Refining a minibinder against flavodoxin

The target is a flavodoxin from Gammaproteobacteria, one of a family of small electron carriers. The site spans an acidic helix, the loop leading into it and a nearby stretch of mostly small side chains.

Target sequence: MKKVVIVSGTVFGTSEEVAYAAEEMLQAQGIDVEYNNRVTYQQLAASEAEVLLVVTSTTGMGELPGALNVLVHELQDMPPQWAIKQGAIIALGDASYGETFCAGGEQVREMFAELGITELQPMLRLDGSATVTPELDAVPWIEQLISLLQA

Starting binder, 65 residues: SRRKRRLRIVKEKTMQALRENDGDQSEEELREYMNELFEEYDIDEADQEFLYKRMLKHLKRMKKR

Co-folded model of the target and the binder:
Amino acid sequence: MKKVVIVSGTVFGTSEEVAYAAEEMLQAQGIDVEYNNRVTYQQLAASEAEVLLVVTSTTGMGELPGALNVLVHELQDMPPQWAIKQGAIIALGDASYGETFCAGGEQVREMFAELGITELQPMLRLDGSATVTPELDAVPWIEQLISLLQA
Amino acid sequence: SRRKRRLRIVKEKTMQALRENDGDQSEEELREYMNELFEEYDIDEADQEFLYKRMLKHLKRMKKR
């Protein structure tokens, strides 16, 4: 069974809410998963996980939220030697942002490509301005991710 | 809708407060804070119950990490 590590980037906490829900759903299916909302580069680079799930919002300027922005740049500058070869992305955006809608998720996808991480399925794009329950909106996508992890 | 917008605002403020205090609030402190927001934003009783249960679940998740 492949081990999953979840990493999040958030402005208000919504990505954490979705990340916790994903962690719970994966755990309920017996998947070895860990989520540390304060993971450092060193901790992540030392992970034995084989799958990286990133749950992130986008700032109004189209950037990744603070700490995740730093982490992504560290990973790009200092690619680790690790077991992570597959990944998946949940992107929270605001449709009113137009061109920067889910731009944070796009930056993570670019990092995946640079690090040789293959997406298990297409990135989920959620309009955070349209929902009070983004974690419920993500359920069908997370269910499909689980089936792919168990295949 | 204006109802959904008010709910999102209250949720965002609550989530930010939880993050700022690293989930160290008690359930009672969360309830008191949210009750102030519910009054400020004129949130009806059904929506109050809905959102409080969700924020309490999130607080409990934060405390387990």
């Amino acid at each position: 069974m492949k081990k999953v590590v979840i990493v999040s980037g958030t402005v208000f906490g919504t990505s954490e809410e979705v990340a916790y829900a994903a962690e719970e759903m994966l755990q309920a299916q017996g998947i070895d998963v860990e989520y540390n909302n304060r993971v450092t580069y060193q901790q992540l680079a030392a992970s034995e996980a084989e799958v990286l799930l990133v749950v992130t919002s986008t700032t109004g300027m189209g950037e990744l939220p603070g700490a995740l922005n730093v982490l992504v740049h560290e990973l790009q500058d200092m690619p680790p030697q690790w077991a992570i070869k597959q990944g998946a992305i949940i992107a929270l955006g605001d449709a009113s942002y137009g061109e920067t809608f889910c731009a944070g998720g796009e930056q993570v996808r670019e990092m995946f490509a640079e690090l040789g991480i293959t997406e298990l399925q297409p990135m989920l794009r959620l309009d955070g301005s349209a929902t009070v329950t983004p974690e419920l909106d993500a359920v069908p996508w997370i269910e499909q991710l689980i089936s792919l992890l168990q295949a | 809708s204006r109802r959904k917008r008010r709910l999102r605002i209250v949720k965002e403020k609550t989530m930010q407060a939880l993050r700022e205090n690293d989930g160290d609030q008690s359930e009672e402190e969360l309830r008191e804070y949210m009750n102030e927001l519910f009054e400020e934003y004129d949130i009806d009783e059904a929506d109050q119950e809905f959102l409080y249960k969700r924020m309490l679940k999130h607080l409990k998740r934060m405390k387990k990490r």

The binder's first helix lies against target F12, G13 and S129 to V132, while its third helix faces target E17, Y20, E24 and E135. All structures here are predicted, and every change in binding is computed from them rather than measured. Each step alters the reference, meaning the best design so far, and is compared with it.

The first step combines R19E and R54M. Binder R19 touches target T10 and G13, hydrogen bonds to the V11 backbone and forms a salt bridge with E16. Binder R54 pairs with target E17 and E135 and rests on T133. The modelled interface deteriorates sharply, and the starting design remains the reference. The variant cannot be placed reliably on the target. Removing two positive charges and adding a negative one opposite an acidic surface is a plausible cause, though the substitutions cannot be judged separately.

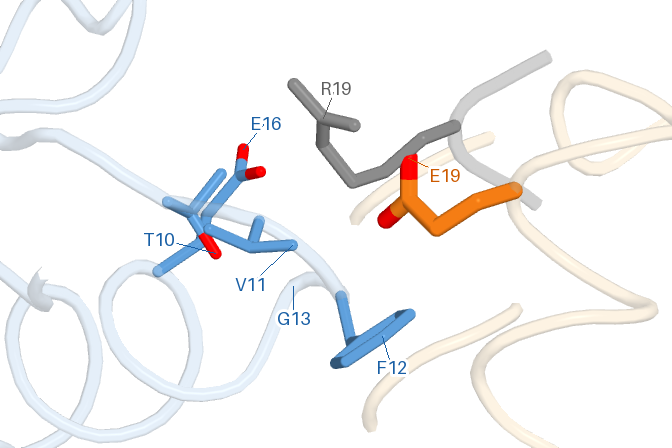
Binder R19E near target T10, G13 and E16, with the old side chain gray, the new one orange and target residues blue. Each close-up shows one of several predicted models, with close polar atoms joined by dashes; the text counts only contacts that most of the models share.

R61Q replaces an arginine in the binder's third helix that lies on target Y20 and forms a salt bridge with E24. This variant is predicted to bind worse and is set aside. Glutamine still reaches Y20 but has no charge to offer E24, which suggests that the salt bridge matters.

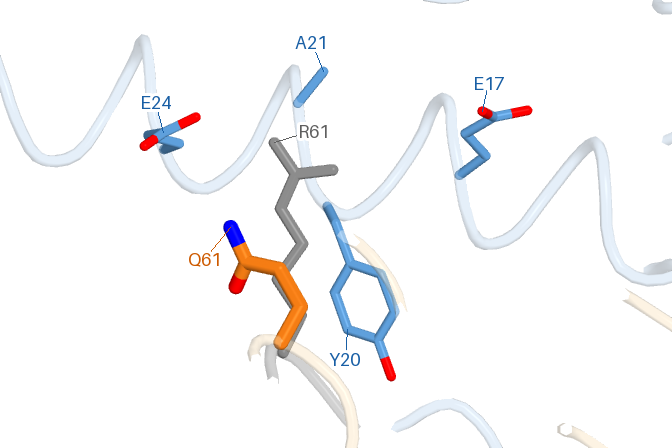
Binder R61Q with target E17, Y20, A21 and E24.

R8I and Q16M come together in the first helix. Binder R8 hydrogen bonds to the backbone of target S129 and touches S129, T131 and V132, while binder Q16 only grazes target F12. The modelled interface improves, and both substitutions enter the reference. The isoleucine sits against target A130 and T131, the methionine settles on F12, and binder F50 and R54 gain contact with target V132. Better nonpolar packing probably outweighs the lost hydrogen bond, although either substitution could be responsible.

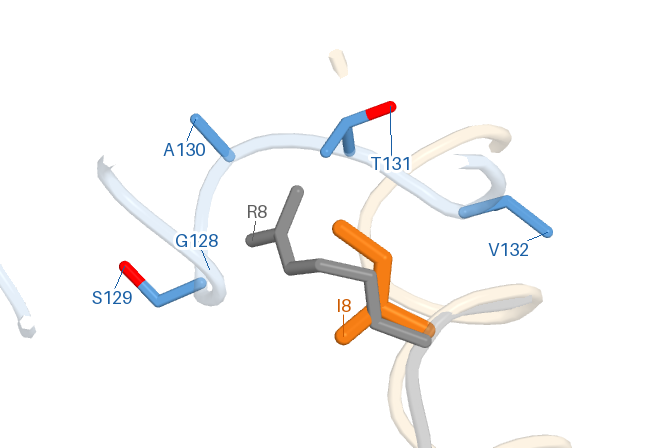
Binder R8I beside the target stretch from G128 to V132.

D22R reverses the charge of a binder loop residue that forms a salt bridge with target R38. Predicted binding is about the same, so the reference keeps D22. The new arginine lies against R38 despite their like charges. Perhaps the original pair contributes little, as is common for salt bridges exposed to water.

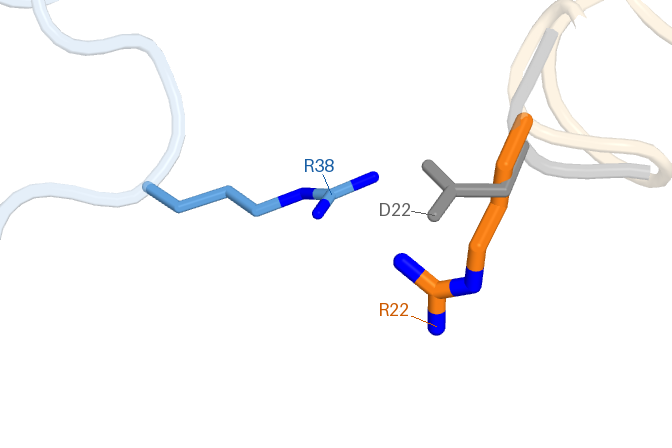
Binder D22R and target R38.

Near the binder's C terminus, M62F replaces a methionine that just brushes target Y20. By the model, the variant is less likely to bind, and M62 stays. The ring makes only glancing contact with target E16, N37 and R38. Binder K57 gains a salt bridge to target E24, but binder M15, R54 and H58 lose packing on target E17, V132 and E16, respectively. The rigid ring may disturb the fit without finding a surface of its own.

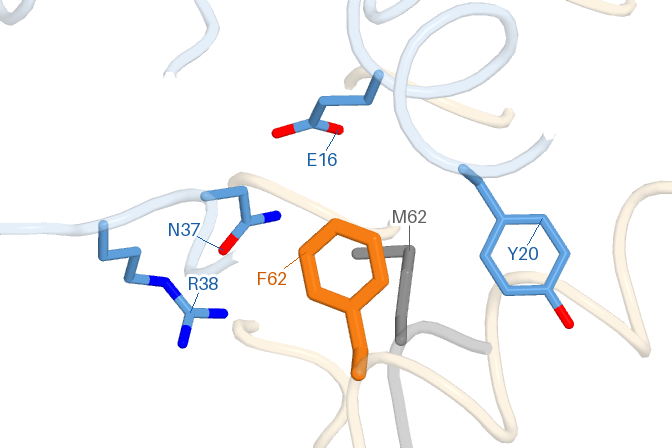
Binder M62F among target E16, Y20, N37 and R38.

M15L changes a residue in the binder's first helix that rests on target G13 and E17. The design is predicted to bind better and becomes the reference. Leucine keeps both contacts, and a backbone hydrogen bond appears between binder M16 and target F12. Binder I8 and K11 gain packing on target S129 and E17, respectively, while binder F50 and R54 leave target V132. Because glycine has no side chain, the shorter leucine may let the helix nestle against the target loop at G13.

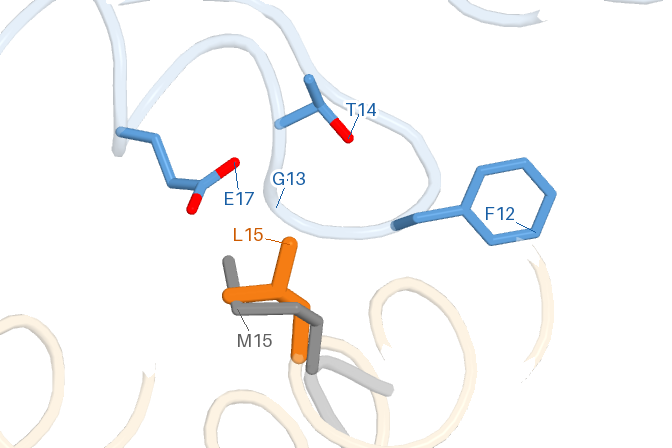
Binder M15L facing target F12, G13, T14 and E17.

The next step makes R19E alone, replacing the arginine that touches target T10 and G13 and pairs with E16. The modelled interface deteriorates, leaving the reference as it is. The glutamate finds a salt bridge with target R38 but also sits close to the negative E16. That repulsion and the lost packing apparently cost more than the new pair returns.

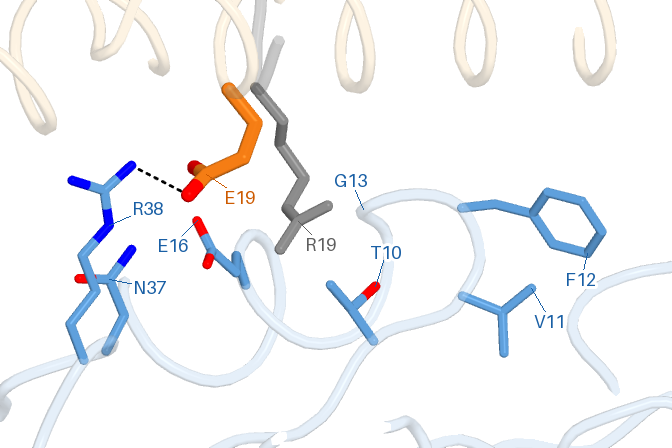
Binder R19E with target T10, G13, E16 and R38.

R19L and F50L follow as a pair. Binder R19 again starts out against target T10, G13 and E16, and binder F50 lies on target T133. The pair is predicted to bind worse, and neither is kept. Binder L19 retains only target T10, L50 has no stable partner, and binder I8 and K11 lose some packing. Either the missing salt bridge or the missing aromatic contact could account for the decline.

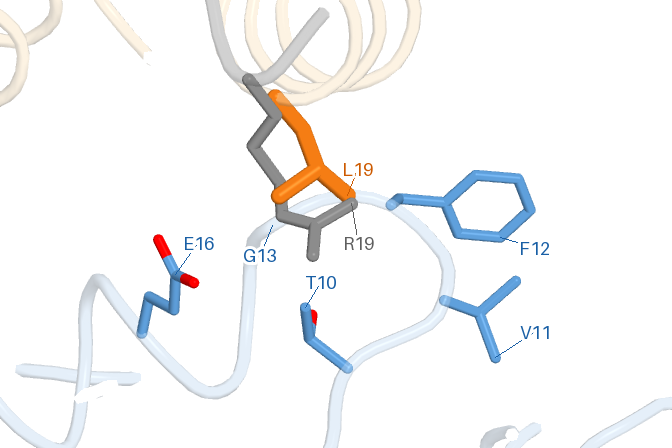
Binder R19L near target T10, G13 and E16.

R19V and R61L exchange two binder arginines for nonpolar residues. The first pairs with target E16 beside T10 and G13, and the second with target E24 beside Y20. The model makes this variant far less likely to bind, and it is dropped. Valine merely skims target F12 and G13, leucine keeps Y20, and binder I8 and E12 lose touch with target S129 and F12, respectively. Giving up two salt bridges to the acidic helix is the likely cause, in line with the earlier single substitutions at these positions.

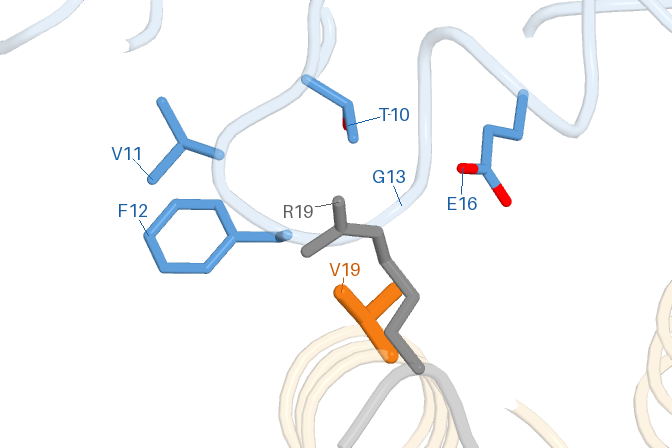
Binder R19V beside target T10 to G13 and E16.

R54I replaces a third-helix arginine that now lies on target T133 and forms a salt bridge with E135. Here the modelled interface improves, and I54 joins the reference. The isoleucine itself hardly meets target E17, T133 and E135. However, binder K11 takes over the salt bridge to E135, and binder L15 and R61 reach target T14 and A21, respectively, although a few other contacts lapse. The benefit seems indirect, with a compact side chain leaving room for other residues to engage.

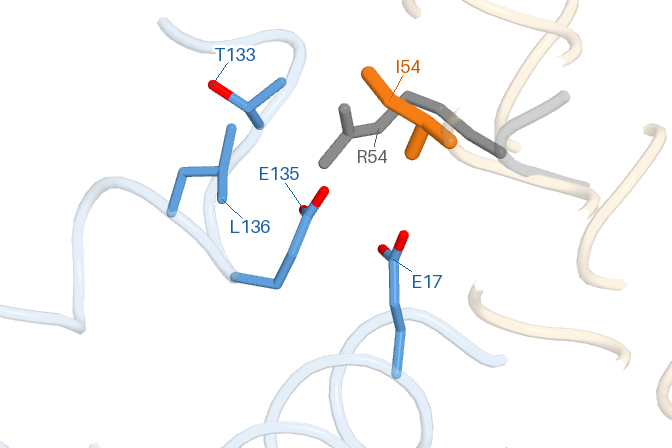
Binder R54I with target E17, T133, E135 and L136.

L7M alters a binder leucine that touches target V132. The modelled interface is essentially no better or worse, so L7 is retained. Methionine touches the same valine, and binder R65 adds a hydrogen bond to the backbone of target Y35. The two nonpolar side chains appear to do much the same job.

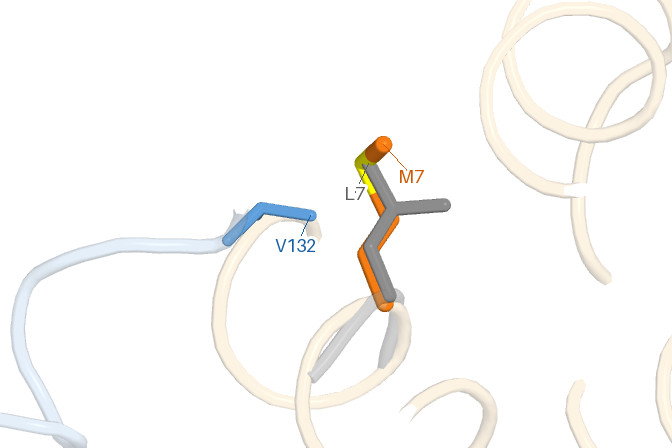
Binder L7M against target V132.

E12H and H58F act on different helices, where binder E12 lies against target F12 and binder H58 against target E17 and Y20. Predicted binding worsens, and the reference stands. The new histidine keeps F12, and the phenylalanine touches target E16, E17 and Y20. Yet binder L15, R61 and M62 lose contact with target E17, A21 and Y20, respectively. The larger ring may displace its neighbours, but an effect of E12H cannot be excluded.

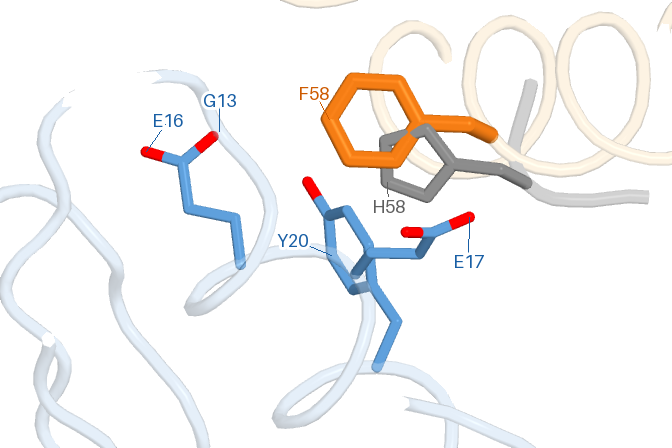
Binder H58F with target G13, E16, E17 and Y20.

Another step joins L7I, where the leucine meets target V132, with H58Y, where the histidine meets target E17 and Y20. This design is predicted to bind much worse and is discarded. Isoleucine keeps V132, while tyrosine keeps the histidine's partners and hydrogen bonds to target E16. Binder R65 gains contacts with target E23 and Y35, but binder L15 loses target T14 and E17, and binder R19 loses target T10. A bulky ring may pry the first helix away, though L7I could share the blame.

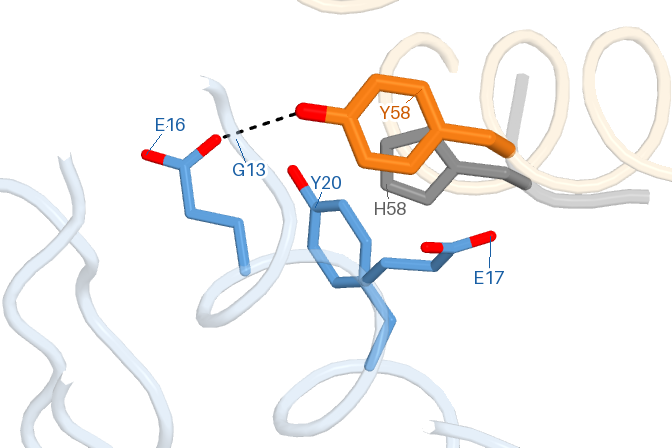
Binder H58Y facing target G13, E16, E17 and Y20.

L7I is then combined with I8W. Binder L7 touches target V132, and binder I8 covers target S129, T131 and V132. The result is less likely to bind, by the model, and is not carried forward. Binder I7 still meets the valine, but tryptophan trades the old contacts at position 8 for packing and a backbone hydrogen bond at target G128. It may be too large to lie where isoleucine does, although L7I is again not tested alone.

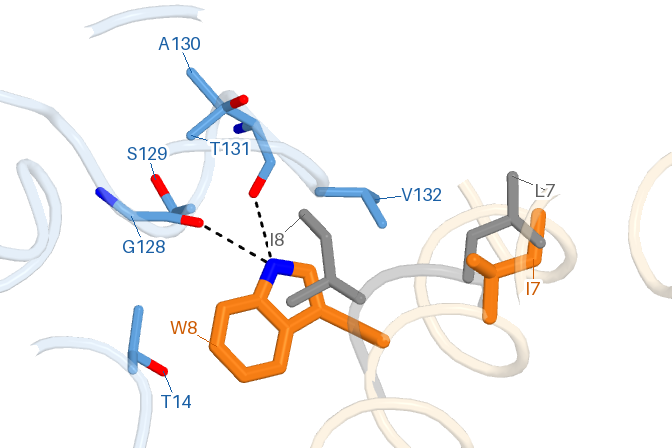
Binder I8W and L7I with target T14 and G128 to V132.

Near the binder's N terminus, K4L replaces a lysine that touches target A130 and hydrogen bonds to its backbone. Predicted binding hardly moves, and K4 stays. Leucine preserves the packing on A130 without the hydrogen bond, suggesting that this bond adds little.

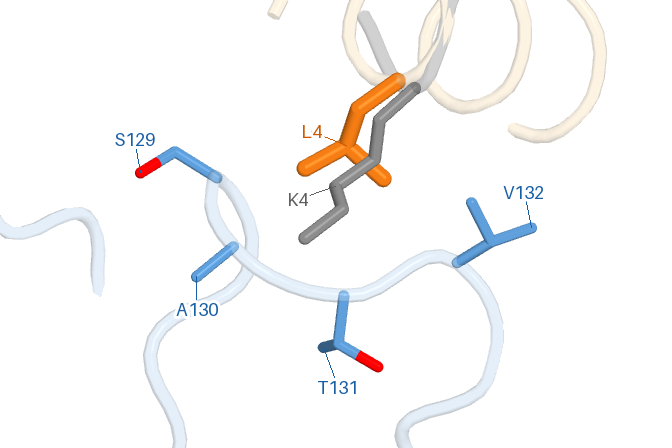
Binder K4L beside target S129 to V132.

I54Y changes the binder isoleucine that lightly brushes target E17, T133 and E135. The modelled interface deteriorates, so I54 remains. Tyrosine presses against all three and hydrogen bonds to both glutamates, but binder K11 loses its salt bridge to target E135 and binder L15 loses target T14. These same contacts appear when isoleucine replaces arginine, which supports the idea that a long polar side chain here competes with more useful interactions.

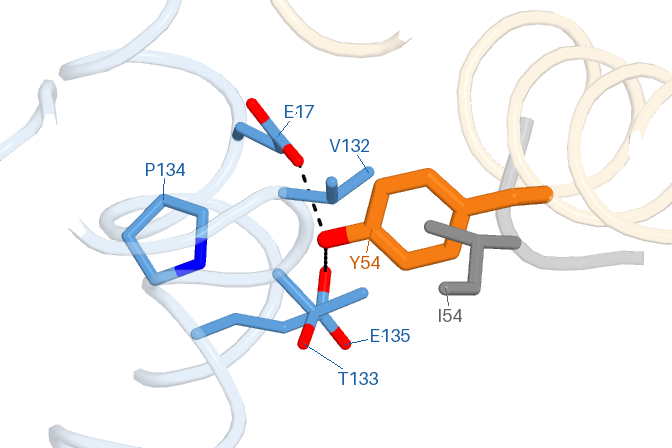
Binder I54Y with target E17, T133 and E135.

L15K puts a charge where the binder's leucine rests on target G13, T14 and E17. The variant is predicted to bind worse, and the reference keeps L15. Lysine holds those contacts and adds a hydrogen bond to T14 and a salt bridge to E17, but the backbone hydrogen bond between binder M16 and target F12 disappears. That loss, along with the cost of stripping water from a charged group, may outweigh the new bonds.

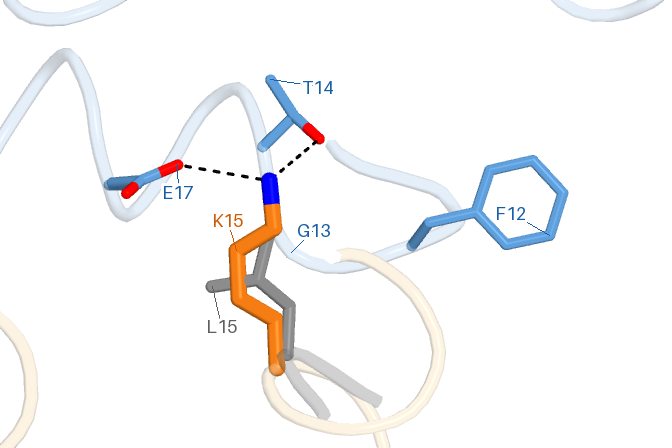
Binder L15K facing target F12, G13, T14 and E17.

The best design overall carries R8I, M15L, Q16M and R54I. It is predicted to bind far better than the start, and its interface is modelled with confidence.

Final sequence: SRRKRRLIIVKEKTLMALRENDGDQSEEELREYMNELFEEYDIDEADQEFLYKIMLKHLKRMKKR

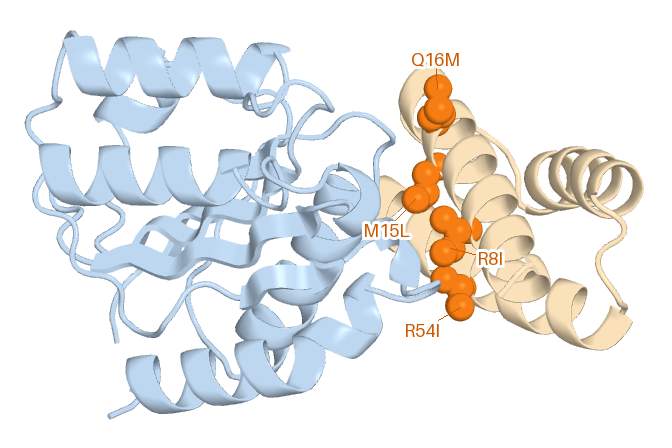
The final complex, with the target pale blue, the binder pale orange and side chains that differ from the start as orange spheres.

Against this target, the predictions favor moderately sized nonpolar side chains along the binder's first helix: leucine or methionine at 7 against target V132, and leucine at 15 over target G13, T14 and E17. Isoleucine at 8, on target S129, T131 and V132, and methionine at 16, on target F12, are favored as a pair. Positive charges suit the target's glutamates, with binder R19 meeting E16 and binder R61 meeting E24. Binder K11 pairs with target E17 and E135, though it is never varied. A compact nonpolar residue is preferred at binder position 54, while positions 4 and 22 appear tolerant.

The predictions disfavor removing the binder's arginines at 19 and 61, placing lysine at 15, and adding aromatic rings at 54 or 62. Large rings at 8 and 58 are also suspect, on the weaker evidence of paired substitutions. An added hydrogen bond or salt bridge is not expected to help when it unsettles the first helix's fit against target F12 to E17.